# Side-chain replacements in a minibinder against UPF0235 protein EGYY_09690

The target is UPF0235 protein EGYY_09690 from Eggerthellaceae.

Target sequence: MAADTTYLSVHVTPRAGRDEVAGVKTFPDGEAVCVRVCAPPDGGKANKAVCKLIAEALGIPKSRVNVNAGHTSRRKRLAVECASELVTGWVAALPQA

Starting binder sequence: SGPIPQELMFQFDDFIRRQQQRQGRKGRATEEQIREYFREFYRRYPEKFKVDPEAFLRYFLYDQFYQ

The predicted pose of the binder on its target:
């Protein structure tokens, strides 16, 4: 049985007061899960914090969540190594941000 | 205007990263540098722009610095 990779679009606010998933919002470039992280935007620290936060929210190991695109941008695409139903079900349950 | 293509946002972000590396520039690209890189990106890949390239760049910069 092959492992699934599911892609998740996120919009990241760095230097926030706490790490949190804030909900879903529609942007000019499409929907994204809004994520707030305390980490600064440079040096890959925000990327690590985002991946950790999403992994914790999905209940999967941190190593299964990686940045696939948007490494220096607030808009990022994450590669999530789990069944797509887990990710889509989780997103569907999020509030509107 | 119309939607901004999400994949194009990612492709331009990657282009910026590669240009920074090629030019030995450290840290985050400035707005002026991003505008400079955009001229080259559009010159190389004009067919990627099914939307107004100026509208794309305006949104990219806004998302990067002001959102």
């Amino acid at each position: 049985m092959a492992a699934d990779t599911t892609y998740l679009s996120v919009h990241v606010t760095p230097r926030a007061g706490r790490d949190e998933v804030a909900g879903v919002k529609t942007f000019p470039d499409g929907e994204a899960v809004c994520v707030r992280v305390c980490a600064p935007p440079d040096g890959g620290k925000a990327n690590k914090a985002v991946c950790k936060l999403i992994a914790e929210a999905l209940g999967i190991p941190k190593s299964r969540v990686n940045v696939n695109a948007g490494h220096t941008s607030r808009r990022k695409r994450l590669a999530v190594e789990c069944a797509s139903e887990l990710v889509t079900g989780w997103v569907a349950a999020l509030p509107q941000a | 205007s119309g939607p901004i293509p999400q994949e194009l946002m990612f492709q331009f972000d990657d282009f910026i990263r590669r240009q920074q590396q090629r030019q030995g520039r450290k840290g985050r690209a400035t707005e002026e540098q991003i505008r400079e890189y955009f001229r080259e990106f559009y010159r190389r890949y004009p067919e990627k722009f099914k939307v107004d390239p100026e509208a794309f760049l305006r949104y990219f910069l806004y998302d990067q610095f002001y959102q």

All structures here are predicted, and the binding outcomes are computed from them, not measured.

## The contact helices and the N-terminal loop

The first design combines M9H and F10W in binder helix 1 and is expected to be a weaker binder than the starting sequence, which serves as the reference until a design improves on it. In the reference, M9 rests against target D29, and F10 lies across target A69, G70, R75, K76 and R77. The new design cannot be placed reliably on the target, and this pair alone does not show which replacement is responsible.

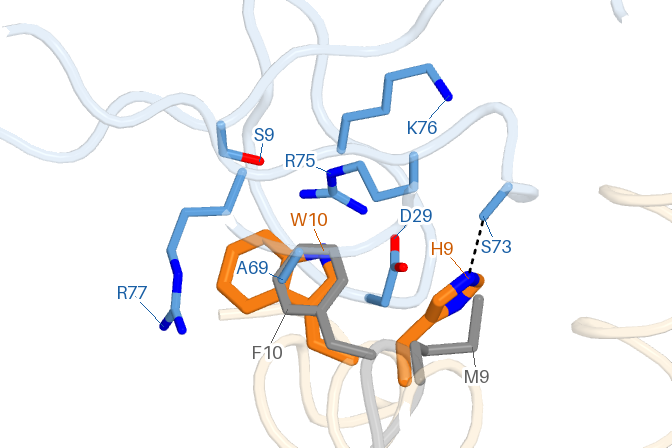
F10W and M9H, with old side chains in gray, new ones in orange, and target residues including D29, A69 and R75–R77 in blue. Each close-up shows one of several predicted models, with close polar atoms joined by dashes; some don't hold up in repeat predictions, and the text doesn't count them.

With D13N in helix 1 and D63T in helix 3, the expectation is a weaker binder. Binder D13 hydrogen-bonds to target T72 and the backbone of H71 and S73, whereas N13 keeps only the contact with G70, suggesting that this loop prefers a carboxylate. T63 exchanges a hydrogen bond to target H11 for bonds to S73 and the R74 backbone. Nearby, binder Y62 and F65 gain contacts while Q67 loses its own, so the cost cannot be assigned to one position.

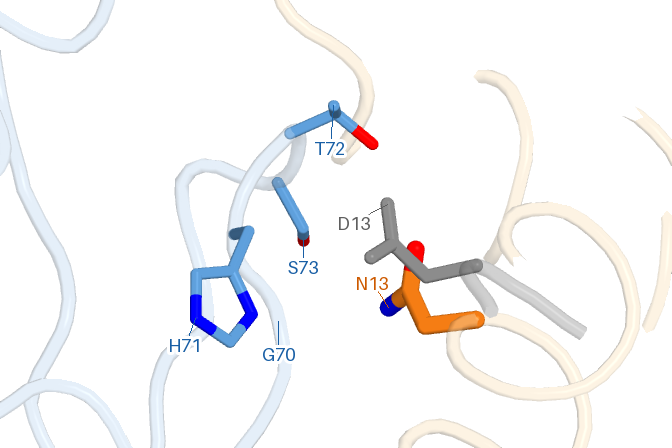
D13N beside target G70, H71, T72 and S73.

I4R, in the binder's N-terminal loop, is predicted to give a weaker binder. I4 sits against target P28 and D29 and forms a main-chain hydrogen bond with P28. R4 makes no lasting contact, despite the acidic D29, which binder P5 now meets. The compact, nonpolar isoleucine probably helps hold the two backbones together.

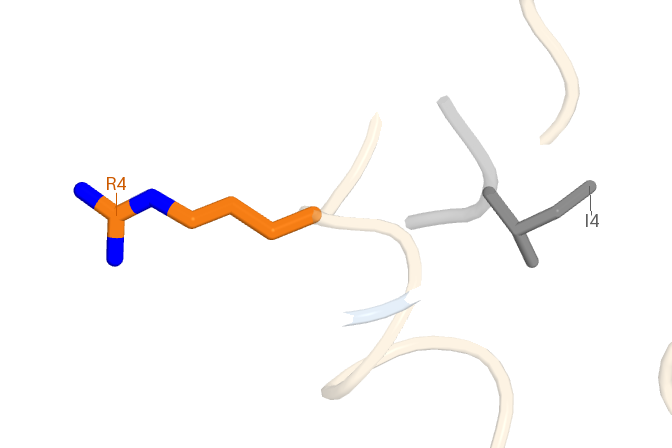
I4R, with the old binder laid onto the new pose and no target residue close enough to be drawn.

Pairing I4Y with D63Y yields what is expected to be a much weaker binder. The original residues hold separate sites, I4 at target P28 and D29 and D63 at target H11, and no dependable binding arrangement emerges without them. The tyrosine rings may be too bulky at either site or at both.

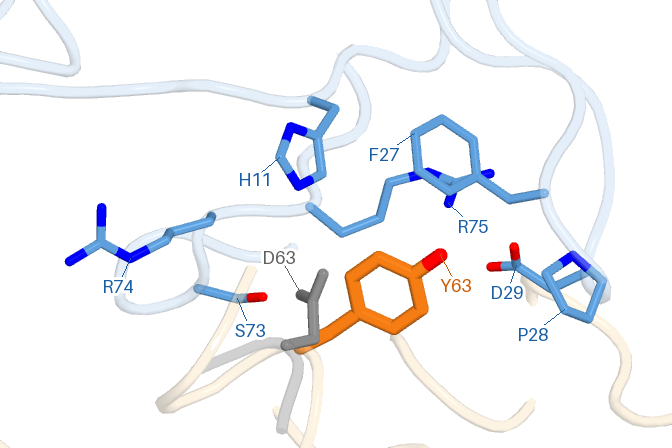
D63Y with target residues including H11, F27 and S73–R75.

## Binder position 10 and the C-terminal end

F10Q alone is expected to make a much weaker binder. The phenyl ring normally covers target A69, G70 and the R75–R77 stretch, whose long side chains offer nonpolar surface beneath their charged tips. With glutamine, the position of the binder becomes uncertain. A polar amide is probably a poor substitute for this hydrophobic cover.

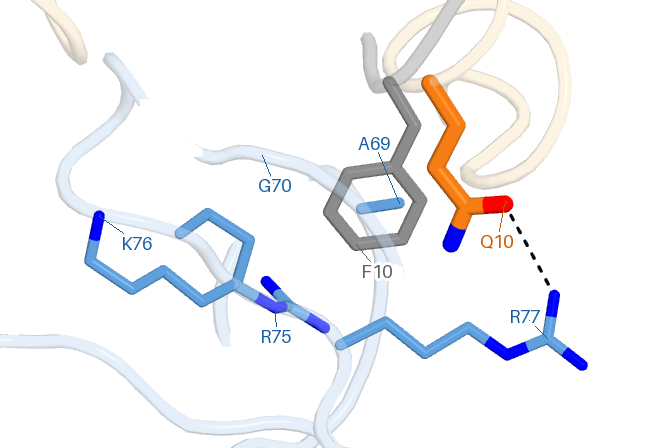
F10Q with target A69, G70, R75, K76 and R77.

When F10Q is joined by Q67W at the binder's C terminus, a much weaker binder than the reference is again predicted. Reference Q67 touches target F27 and bonds through its backbone to R74. The modelled complex remains unreliable, so tryptophan does not compensate for F10Q, although its own effect is unresolved.

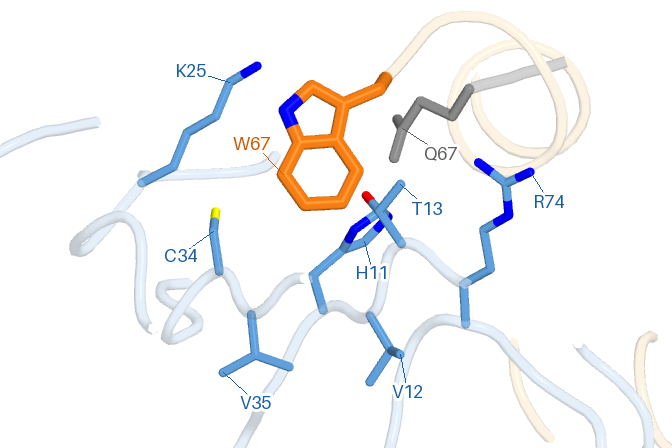
Q67W with target residues including H11, V12, T13 and R74.

The design carrying only D63H is expected to be a weaker binder. The hydrogen bond to target H11 disappears, H63 only grazes target R74, and binder Q67 loses contact with target F27. A small, acidic hydrogen-bond acceptor appears to suit this histidine- and arginine-bearing surface better than an imidazole ring.

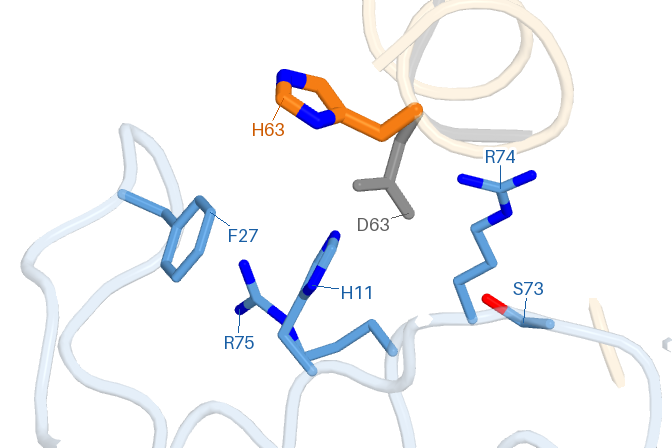
D63H near target H11, F27, S73, R74 and R75.

F10L with Q64M leaves predicted binding about the same, and the reference is retained. L10 preserves the contacts with target A69, R75, K76 and R77, missing only G70, which suggests that hydrophobic character matters more here than aromaticity. M64 gives up the glutamine's contact with target S73 and merely brushes T72 and R74. Binder Q6 gains contact with target R75, and D13 engages target T72 more fully, so small gains and losses may cancel.

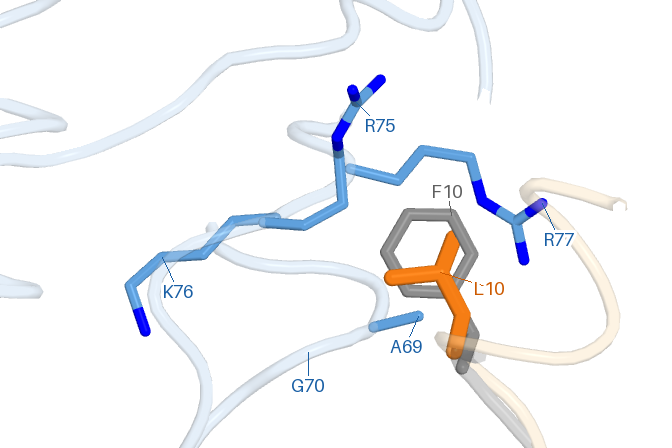
F10L with target A69, G70 and R75–R77.

On its own, F10W is expected to produce a weaker binder. The phenylalanine's fit over target A69, G70 and R75–R77 gives way to an uncertain placement, showing that F10W can do harm without M9H. Since leucine appears tolerated and glutamine is not, the site seems to need a hydrophobic group smaller than an indole.

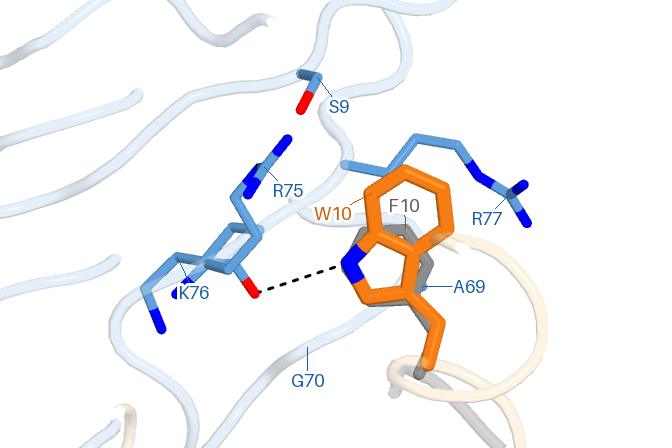
F10W with target S9, A69, G70 and R75–R77.

## The N-terminal loop and the polar residues of helix 1

A weaker binder is predicted for I4A together with E7D. Alanine removes most of the side chain that meets target P28 and D29, while aspartate shortens the acid that forms a salt bridge with target R77. Either loss of reach could matter, but the complex is too uncertain to distinguish them.

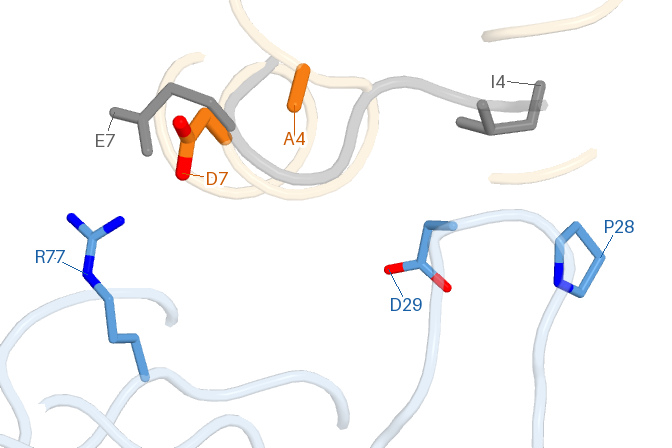
I4A and E7D laid onto the earlier design's pose, with target P28, D29 and R77.

The combination of D13Q and D63Q is expected to be a weaker binder. Both replacements turn a short acid into a longer, neutral amide, one at the target's G70–S73 loop and the other at target H11. No trustworthy new contacts can be read from the model. Lost charge and altered hydrogen-bond geometry are both plausible causes.

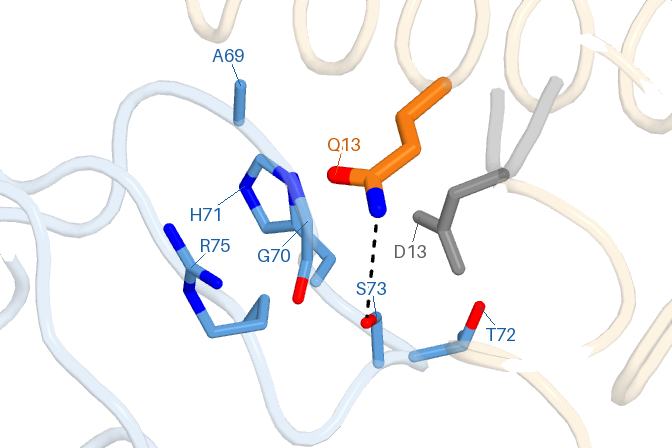
D13Q with target A69, the G70–S73 loop and R75.

For Q6Y with R17M, the prediction is a weaker binder. In the reference, Q6 hydrogen-bonds to target S9 and the D29 backbone, and R17 lies against target H71 and T72. The design has no well-defined placement. Tyrosine may crowd the polar site around S9, but a contribution from methionine cannot be excluded.

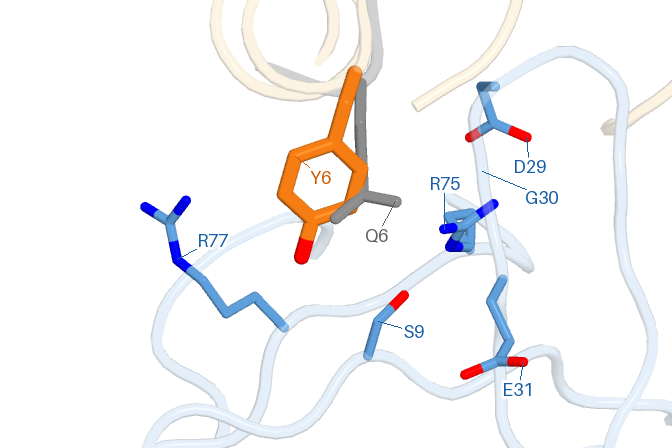
Q6Y with target S9, D29, G30, E31, R75 and R77.

The single replacement I4F is expected to result in a weaker binder. Phenylalanine keeps the position hydrophobic, yet the binder no longer settles clearly on the target. Taken with I4R, this suggests that target P28 and D29 favor the size and branched shape of isoleucine, and that nonpolar character alone is insufficient.

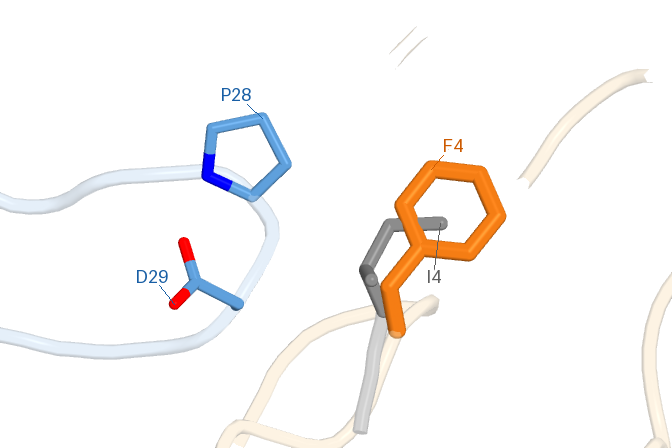
I4F beside target P28 and D29.

D13I and R17L together give a design predicted to be a much weaker binder. Isoleucine cannot reproduce the aspartate's hydrogen bonds to target H71, T72 and S73, and leucine is shorter than the arginine that reaches H71 and T72. The resulting complex is unreliable, but a likely explanation is that nonpolar side chains leave this loop's polar groups without partners.

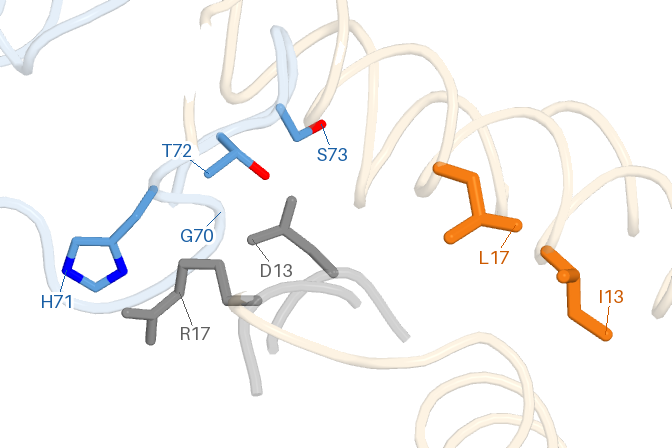
D13I and R17L laid onto the earlier design's pose, with target G70–S73.

## Binder positions 6 and 64 and the periphery

Q6D combined with Q64R is expected to be a stronger binder and becomes the reference. D6 loses the hydrogen bonds to target S9 and the D29 backbone, but stays against D29 and forms a salt bridge with target R75. R64 trades contact with target S73 for hydrogen bonds to the side chain and backbone of T72. These gains apparently outweigh the losses, which include the contact between binder Q67 and target F27. Both replacements carry forward, and neither can be credited alone.

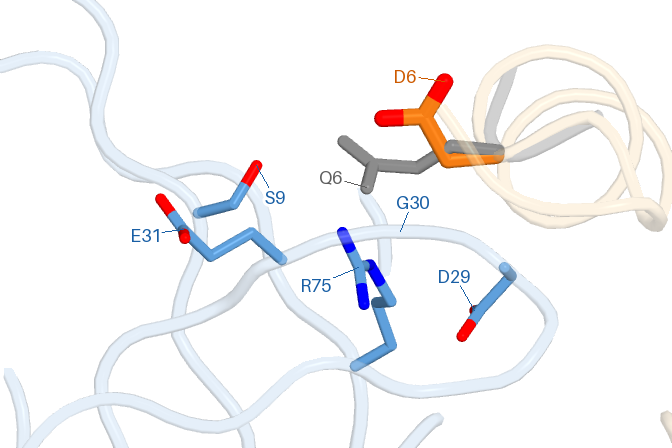
Q6D with target S9, D29, G30, E31 and R75.

Adding Q33R in binder helix 2 leaves expected binding essentially unchanged. Neither glutamine nor arginine makes a persistent contact with the target here, so the added charge presumably has no partner. The replacement is not kept.

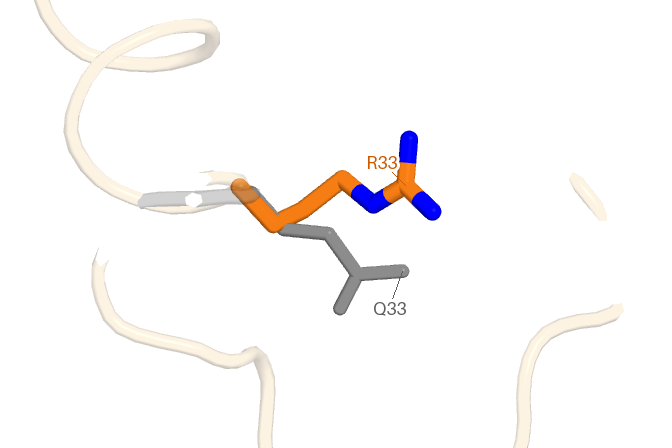
Q33R, with no target residue close enough to be drawn.

With E40D in helix 2 and Y66D in helix 3, the design is predicted to bind about as well as the reference. Position 40 has no stable target contact before or after. D66 gains a bond from its backbone to target R74, where Y66 had no lasting contact, while binder Q67 loses a hydrogen bond it makes to target H11 in the current reference. These changes may offset each other, and neither replacement carries forward.

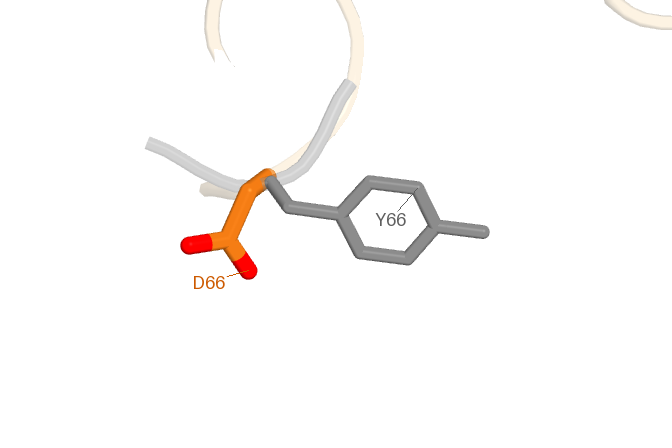
Y66D, with no target residue near enough to appear.

D6E is expected to make a much stronger binder, and this design becomes the reference. E6 keeps the salt bridge with target R75, also lies against that residue, and restores the hydrogen bond to target S9 that the original glutamine made. The contact with target D29 is gone. The extra methylene probably lets the carboxylate reach S9 and R75 together, and may also ease repulsion from D29. Because nothing else is replaced, the gain belongs to D6E.

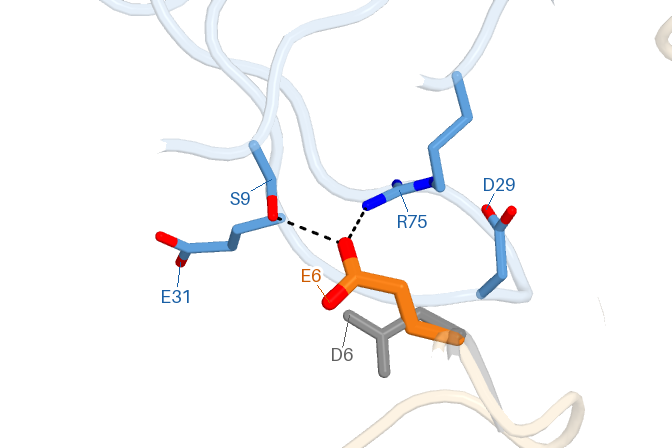
D6E with target S9, D29, E31 and R75.

R18Q in helix 1 gives a binder of similar predicted strength and is not adopted. Unlike its neighbor R17, binder residue 18 has no consistent target contact in either form. A bond from the backbone of binder D63 to target R74 is lost without evident cost, a distant change that the contacts at position 18 do not explain.

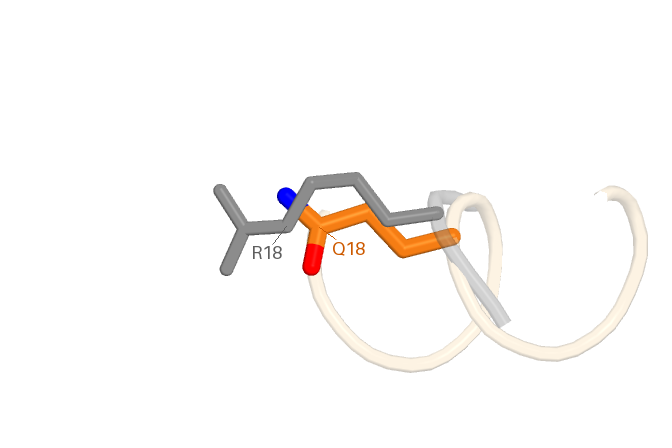
R18Q, with no target residue within drawing range.

## The interface as a whole

The best design overall is the one obtained with D6E. It differs from the starting sequence by Q6E and Q64R and is expected to be a much stronger binder, with a confidently modelled interface.

Final binder sequence: SGPIPEELMFQFDDFIRRQQQRQGRKGRATEEQIREYFREFYRRYPEKFKVDPEAFLRYFLYDRFYQ

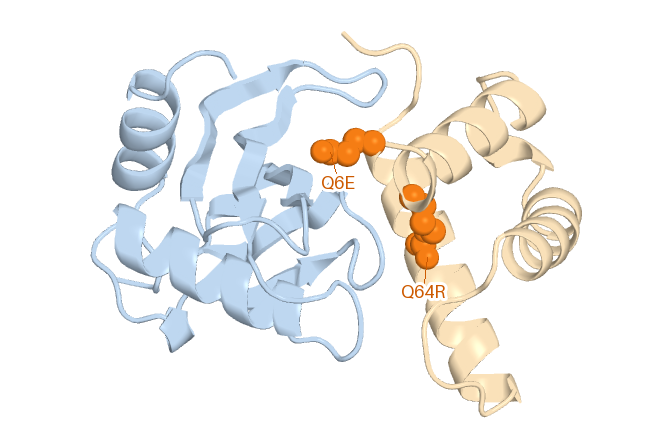
The final complex, with the target in pale blue, the binder in pale orange, and the changed side chains E6 and R64 as orange spheres.

The predictions favor a binder whose helix 1 presents a hydrophobic residue flanked by acids. Position 10 needs a medium-sized nonpolar side chain over target A69 and R75–R77: phenylalanine fits, and leucine appears tolerated alongside Q64M. Position 6 does best with glutamate, which reaches both target S9 and R75. Binder E7 pairs with target R77, and D13 hydrogen-bonds to the target's H71–S73 loop, although the evidence for keeping these two comes from paired replacements.

Around this center, the models favor isoleucine at position 4 against target P28 and D29, and aspartate at position 63 facing target H11. Arginine at position 64 bonds to target T72 and S73, but its separate benefit is untested. Binder M9 and Y59 add contacts at target D29, and R17 at target H71 and T72.

The predictions argue against glutamine or tryptophan at binder position 10, arginine or an aromatic ring at position 4, and histidine at position 63. Every design that gives up the aspartate at 13 or 63 is expected to be a weaker binder. The replacements tried at binder positions 18, 33, 40 and 66 offer no appreciable predicted gain.